A nanobody at the glutamate patch of a deazaguanine synthase

Let's start with a glutamate. It belongs to the target, 7-carboxy-7-deazaguanine synthase from a Planctomycetota bacterium, and it sits in a loop where an acidic side chain is surrounded by greasy neighbors. The enzyme family helps build the modified 7-deazaguanine bases found in some tRNAs. Our binder is a nanobody, and we follow it through a chain of mutants, each built on the best design so far, which I'll call the baseline. Every structure here is a computer model, and every verdict on binding is a prediction computed from such models, not a measurement.

The target sequence: MDSGKGHLLEIFSSWQGEGPYAGLRQIFVRLSGCHLRCVYCDTPESWERAGAWTMNGQKRSNPTTVAETLDAIRSLGPHPSVSLTGGEPVIQAEFVREVALGVREMGMKTYLDTSGTLSDRLAVCADAIDIFAFDIKLPSWPGVRSDWDDVARCLGLARGREAFVKIVVMQDTREEDLARAARMVPPEMALILQLATPVNPSTVPPDGETLARLRRACGRDVSVMPQLHVIAGWK

The starting nanobody: DVQLQESGGGLVQAGGSLRLSCAASGSIFSFRQKGWWRQAPGKEREFVARIFGGLPPALADSVKGRFTISIDSAENTLALQMNRLKPEDTAVYYCFASFGGTYWGQGTQVTVSS

Both chains are numbered straight along the sequence. The glutamate is E162 of the target. In the starting model, four neighbors in the binder's CDR3 loop gather around it: S98 through a hydrogen bond, and F99, G100 and G101 through their backbones. F99 also reaches into a pocket lined by the target's Y21, L24, P80, K109 and I131. From CDR1, the binder's R32 hydrogen-bonds to the backbone of the target's P20 and A22. CDR2 covers the other side, around P20, F164 and A190.

The first mutant is F52Y, in CDR2. The binder's F52 packs against the target's P20, Y21, F164 and A190. Curator note: with F52Y in place, the binder plausibly binds the target better, by prediction, and it becomes the new baseline. Y52 keeps all that packing and adds contact with E162, including a hydrogen bond. The likely reason is the hydroxyl, which gives an aromatic ring a polar partner on the glutamate.

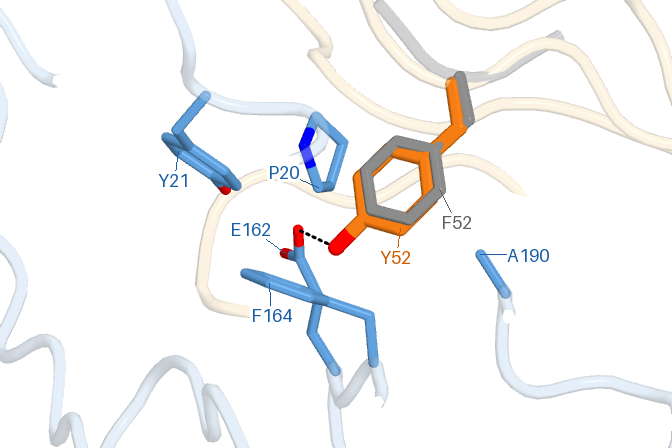
Close-up of F52Y, with the old side chain in gray, the new one in orange and the target's P20, Y21, E162, F164 and A190 in blue. Each close-up shows one of several predicted models, with close polar atoms joined by dashes; some don't hold up in repeat predictions, and the text doesn't count them.

Next, Y52P, at the same position. The baseline's Y52 lies on P20, Y21, F164 and A190 and hydrogen-bonds to E162. For binding to the target, Y52P is predicted to be strongly detrimental, so the baseline stays. The model no longer places the binder with any confidence, so there are no new contacts to read. Proline has neither the ring nor the hydroxyl, which probably matters here.

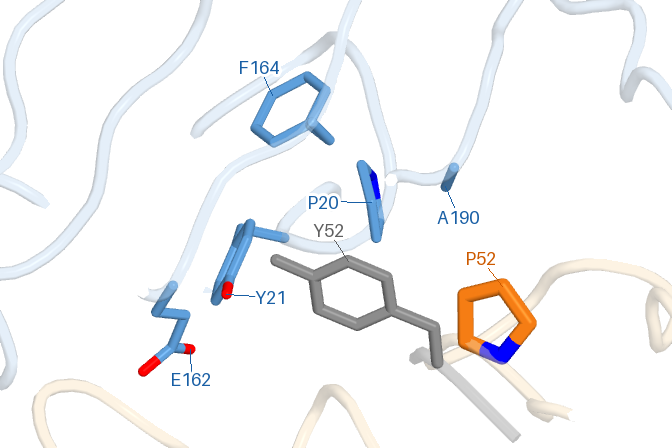
Close-up of Y52P, with the target's P20, Y21, E162, F164 and A190.

Now we move to CDR3 with S98R. The small S98 hydrogen-bonds to the target's E162. One would expect the S98R variant, compared with the baseline, to bind the target about as tightly, and the baseline is kept. R98 gives up the hydrogen bond but packs against E162, while the binder's R50 loses a hydrogen bond to the backbone of P187. Opposite charges on R98 and E162 may make up for what is lost.

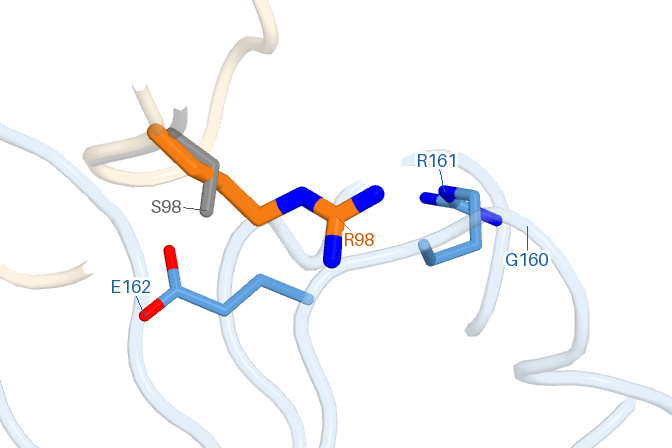
Close-up of S98R, with the target's G160, R161 and E162.

Back to position 52 with Y52V. Again the residue being replaced is the tyrosine that spans P20, Y21, E162, F164 and A190. The entry reads: Y52V, binder against the target, a predicted regression from the baseline, which stays in place. V52 touches only P20. Some neighbors shift, with the binder's Q33 gaining a hydrogen bond to Y21, but a small aliphatic side chain probably can't cover the surface the ring covered.

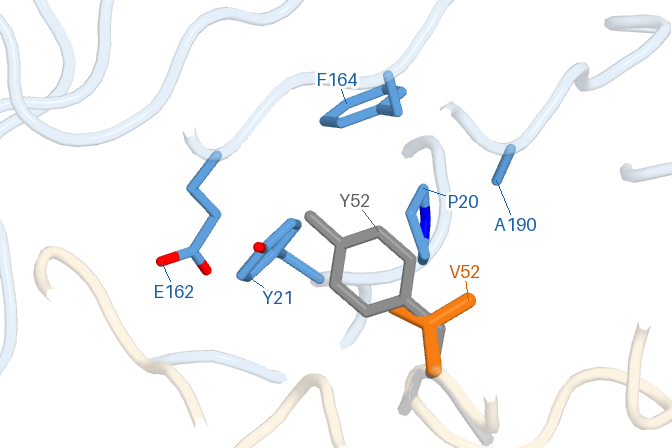
Close-up of Y52V, with the target's P20, Y21, E162, F164 and A190.

The next mutation is G100E, in CDR3. G100 has no side chain, and its backbone hydrogen-bonds to the target's E162. G100E is predicted to be markedly unfavorable for binding, and the baseline carries on unchanged. The model gives no dependable placement for E100. My inference is about size: a side chain now has to fit where there was none.

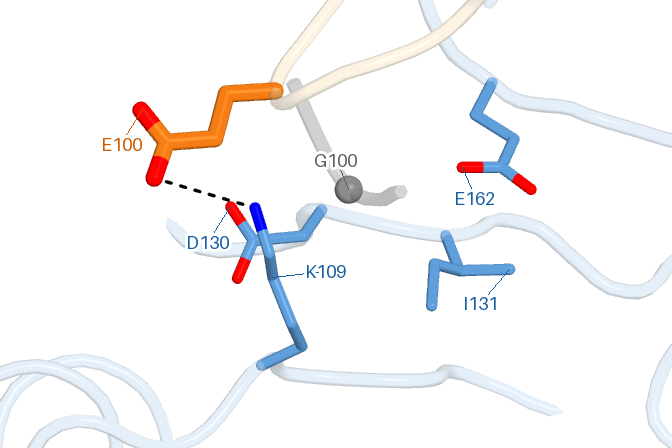
Close-up of G100E, with the target's K109, D130, I131 and E162.

In CDR1 we try R32V. R32 hydrogen-bonds to the backbone of the target's P20 and A22 and packs on Y21 and L24. Curator note: with R32V in place, the binder plausibly binds the target worse, as computed, and the baseline holds. V32 still packs on Y21 and L24, but the two backbone hydrogen bonds are gone. Valine has no polar group to replace them, which likely accounts for much of the loss.

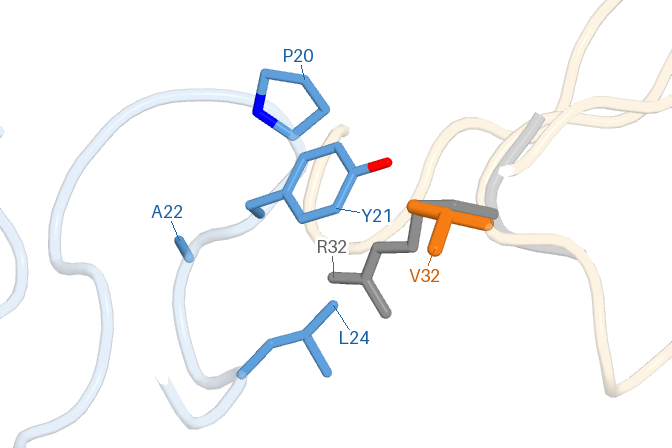
Close-up of R32V, with the target's P20, Y21, A22 and L24.

This mutant carries two mutations, R50H + L59V, both in CDR2. R50 hydrogen-bonds to the backbone of the target's P187 and E188 and packs on A190, but it also sits near R220, another positive charge. L59 only grazes D221. For binding to the target, R50H + L59V is predicted to be beneficial, and it becomes the new baseline. H50 makes only light contact with E188 and A190, and V59 still just grazes D221. So the gain comes despite fewer contacts. Easing the repulsion with R220 is one possible reason, though the two mutations aren't separated.

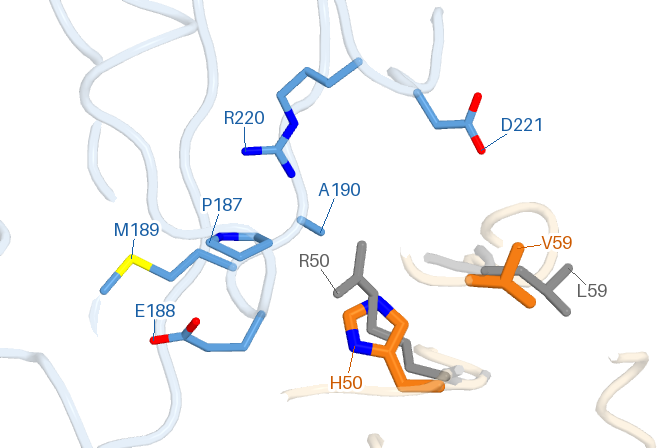
Close-up of R50H and L59V, with the target's P187, E188, M189, A190, R220 and D221.

Next comes R32S + F99Y. R32 holds the backbone of P20 and A22 and packs on Y21 and L24, while F99 packs on the target's Y21, P80 and K109. One would expect the R32S + F99Y variant, compared with the baseline, to bind the target more weakly, so the baseline is kept. S32 finds hydrogen bonds to Y21 and E162, and Y99 gains one to the backbone of P80. Yet S98 loses its bond to E162, and the binder's Y52 no longer packs on Y21. Serine's shorter reach may be part of it, but the pair can't be untangled.

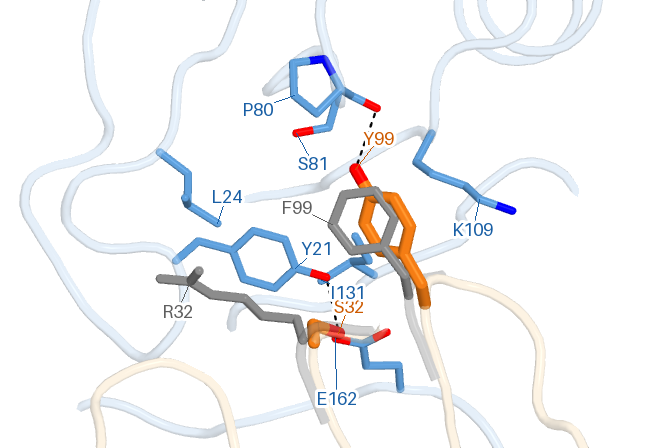
Close-up of R32S and F99Y, with the target's Y21, L24, P80, S81, K109, I131 and E162.

Position 52 again, with Y52R. The tyrosine still packs across P20, Y21, F164 and A190 and hydrogen-bonds to E162. The entry reads: Y52R, binder against the target, a large predicted regression from the baseline, which is retained. The model can't settle on a pose. Arginine could in principle pair with the glutamate's charge, but it isn't aromatic, and the missing ring is the likelier problem.

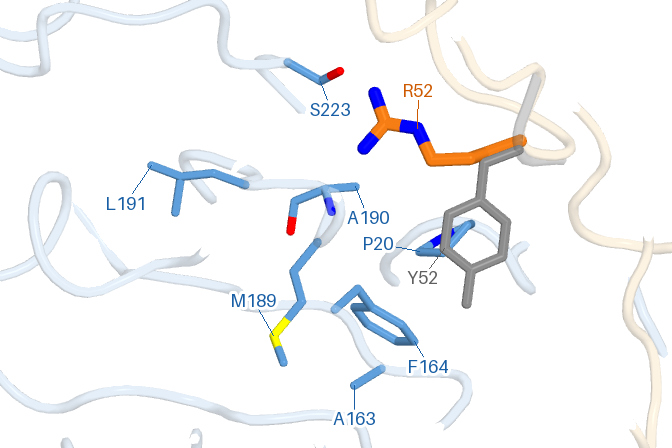
Close-up of Y52R, laid onto the earlier design's pose, with the target's P20, A163, F164, M189, A190, L191 and S223.

Now P56G + S98P. The binder's P56 lightly brushes S223 at the edge of the site, and S98 hydrogen-bonds to E162. P56G + S98P is predicted to be highly unfavorable for binding, and the baseline remains. Neither new residue gets a trustworthy placement. S98R also gave up the serine's hydrogen bond, at little predicted cost, so that loss alone is a poor explanation. Proline's stiffness in the loop is a candidate, but the mutations came together.

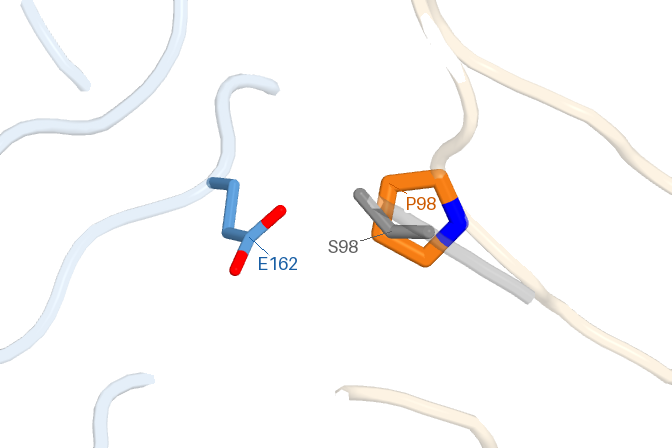
Close-up of S98P, laid onto the earlier design's pose, with the target's E162.

We stay at the edge of CDR2 with G54S + P56K. G54 grazes the target's P20, and P56 grazes S223. Curator note: with G54S + P56K in place, the binder plausibly binds the target about the same, by prediction, and the baseline stands. S54 makes no lasting contact. K56 gains a backbone hydrogen bond to S223 but brings its positive charge close to R215. Those two effects may roughly cancel.

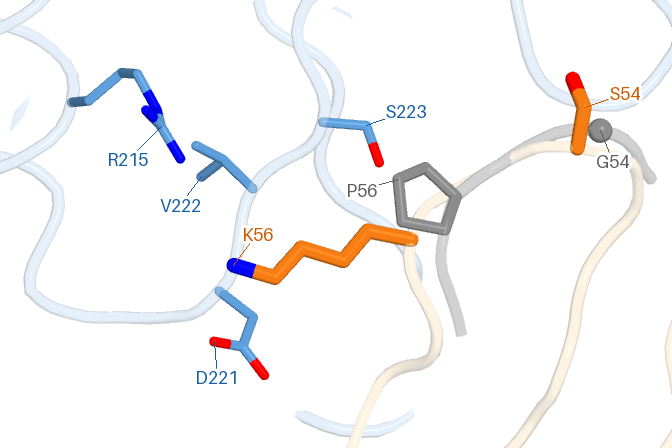
Close-up of G54S and P56K, with the target's R215, D221, V222 and S223.

Next is Y52F + G54V. Y52 has its packing and its hydrogen bond to E162, and G54 just touches P20. For binding to the target, Y52F + G54V is predicted to be detrimental, so the baseline is unchanged. F52 keeps every packing contact but loses the hydrogen bond, while V54 packs on the target's M225. The missing hydroxyl fits what F52Y showed in the other direction, though G54V may contribute too.

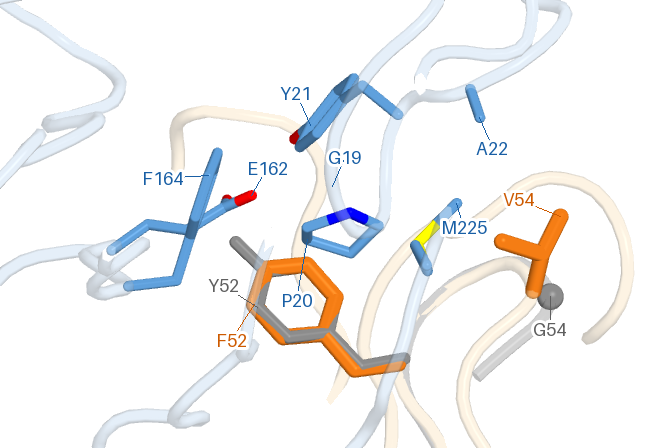
Close-up of Y52F and G54V, with the target's G19, P20, Y21, A22, E162, F164 and M225.

Back in CDR1, we have R32F. R32 hydrogen-bonds to the backbone of P20 and A22 and packs on Y21 and L24. One would expect the R32F variant, compared with the baseline, to bind the target far more weakly, and the baseline is kept. F32 holds no steady contact with the target at all. As with valine, the side chain can't form arginine's hydrogen bonds.

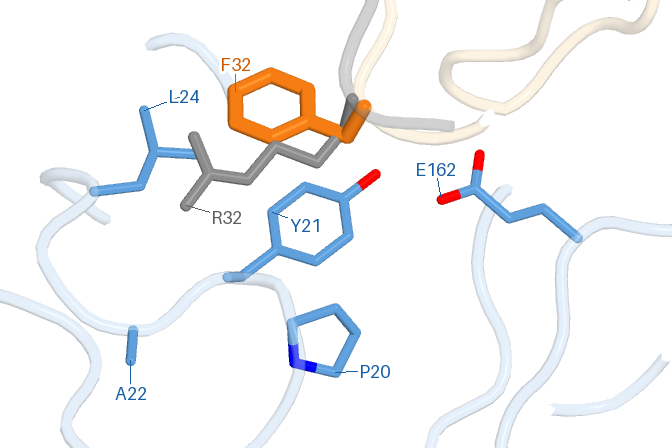
Close-up of R32F, with the target's P20, Y21, A22, L24 and E162.

G100Y returns to the CDR3 glycine, whose backbone hydrogen-bonds to E162. The entry reads: G100Y, binder against the target, a steep predicted regression from the baseline, which stays. Y100 has no reliable pose. Tyrosine is neutral, so charge isn't needed to explain this, and limited room fits both G100 mutants.

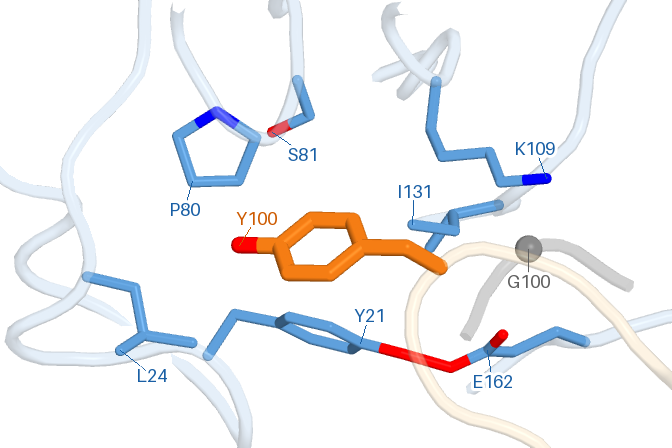
Close-up of G100Y, with the target's Y21, L24, P80, S81, K109, I131 and E162.

Then V59I + F99W. V59 skims D221, and F99 packs on the target's Y21, P80 and K109. V59I + F99W is predicted to be severely unfavorable for binding, and the baseline carries on. W99 actually adds packing on L24, and I59 behaves like V59. But S98 loses its hydrogen bond to E162, and R32 loses the one to A22. The larger ring may push neighbors out of place, though these contacts don't fully explain so large a drop.

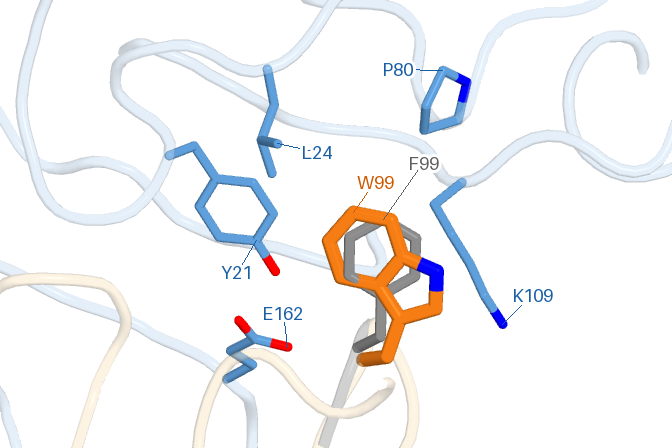
Close-up of F99W, with the target's Y21, L24, P80, K109 and E162.

Now A58S + G101T. A58 in CDR2 has no steady contact with the target, and G101 in CDR3 barely reaches E162. Curator note: with A58S + G101T in place, the binder plausibly binds the target better, as modelled, and it becomes the new baseline. T101 hydrogen-bonds to the target's K109, and S58 grazes D221. A polar side chain meeting the lysine is a reasonable explanation, but A58S came along with it.

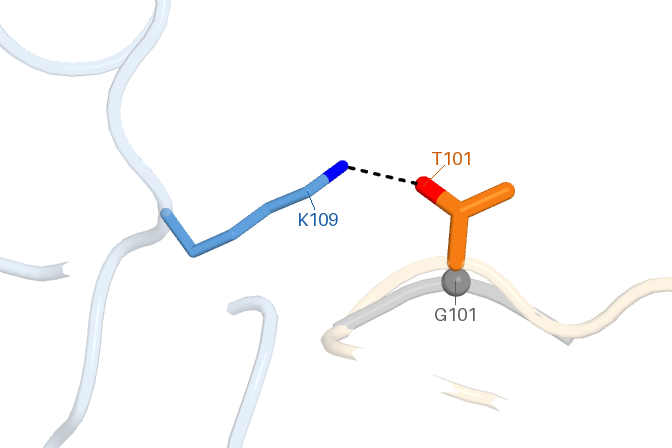
Close-up of G101T, with the target's K109.

That is the last mutant, so this baseline is the overall best. It carries F52Y, R50H, L59V, A58S and G101T, and it is predicted to bind far better than the start.

The final nanobody: DVQLQESGGGLVQAGGSLRLSCAASGSIFSFRQKGWWRQAPGKEREFVAHIYGGLPPSVADSVKGRFTISIDSAENTLALQMNRLKPEDTAVYYCFASFGTTYWGQGTQVTVSS

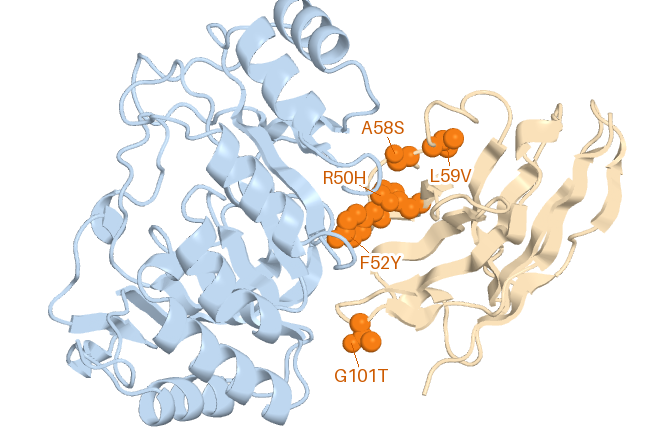
The whole final complex, with the target in pale blue, the binder in pale orange and the side chains that differ from the start as orange spheres.

So what does this target want from a binder? At position 52, the predictions favor an aromatic ring with a hydroxyl: the ring covers P20, Y21, F164 and A190, and the hydroxyl reaches E162. Valine, proline and arginine all do worse there. At position 32 they favor arginine, which holds the backbone of P20 and A22. Valine and phenylalanine fail alone, and serine fails alongside F99Y.

At position 100, keep glycine, since both side chains tried there cost a great deal. At 98, serine and arginine look equally good beside E162, while proline is a risk, seen only together with P56G. At 99, phenylalanine is the safer choice, although tyrosine and tryptophan were tried only in pairs.

Two suggestions carry more doubt. Histidine at 50, away from R220's charge, and threonine at 101, near K109, both appear in improved designs, but each arrived with a partner. The edge of CDR2, at 54 and 56, tolerates serine plus lysine without gaining from them. W37, F47, L55 and K64 also touch the target in the final model, but they were never changed, so how much they matter remains an open question.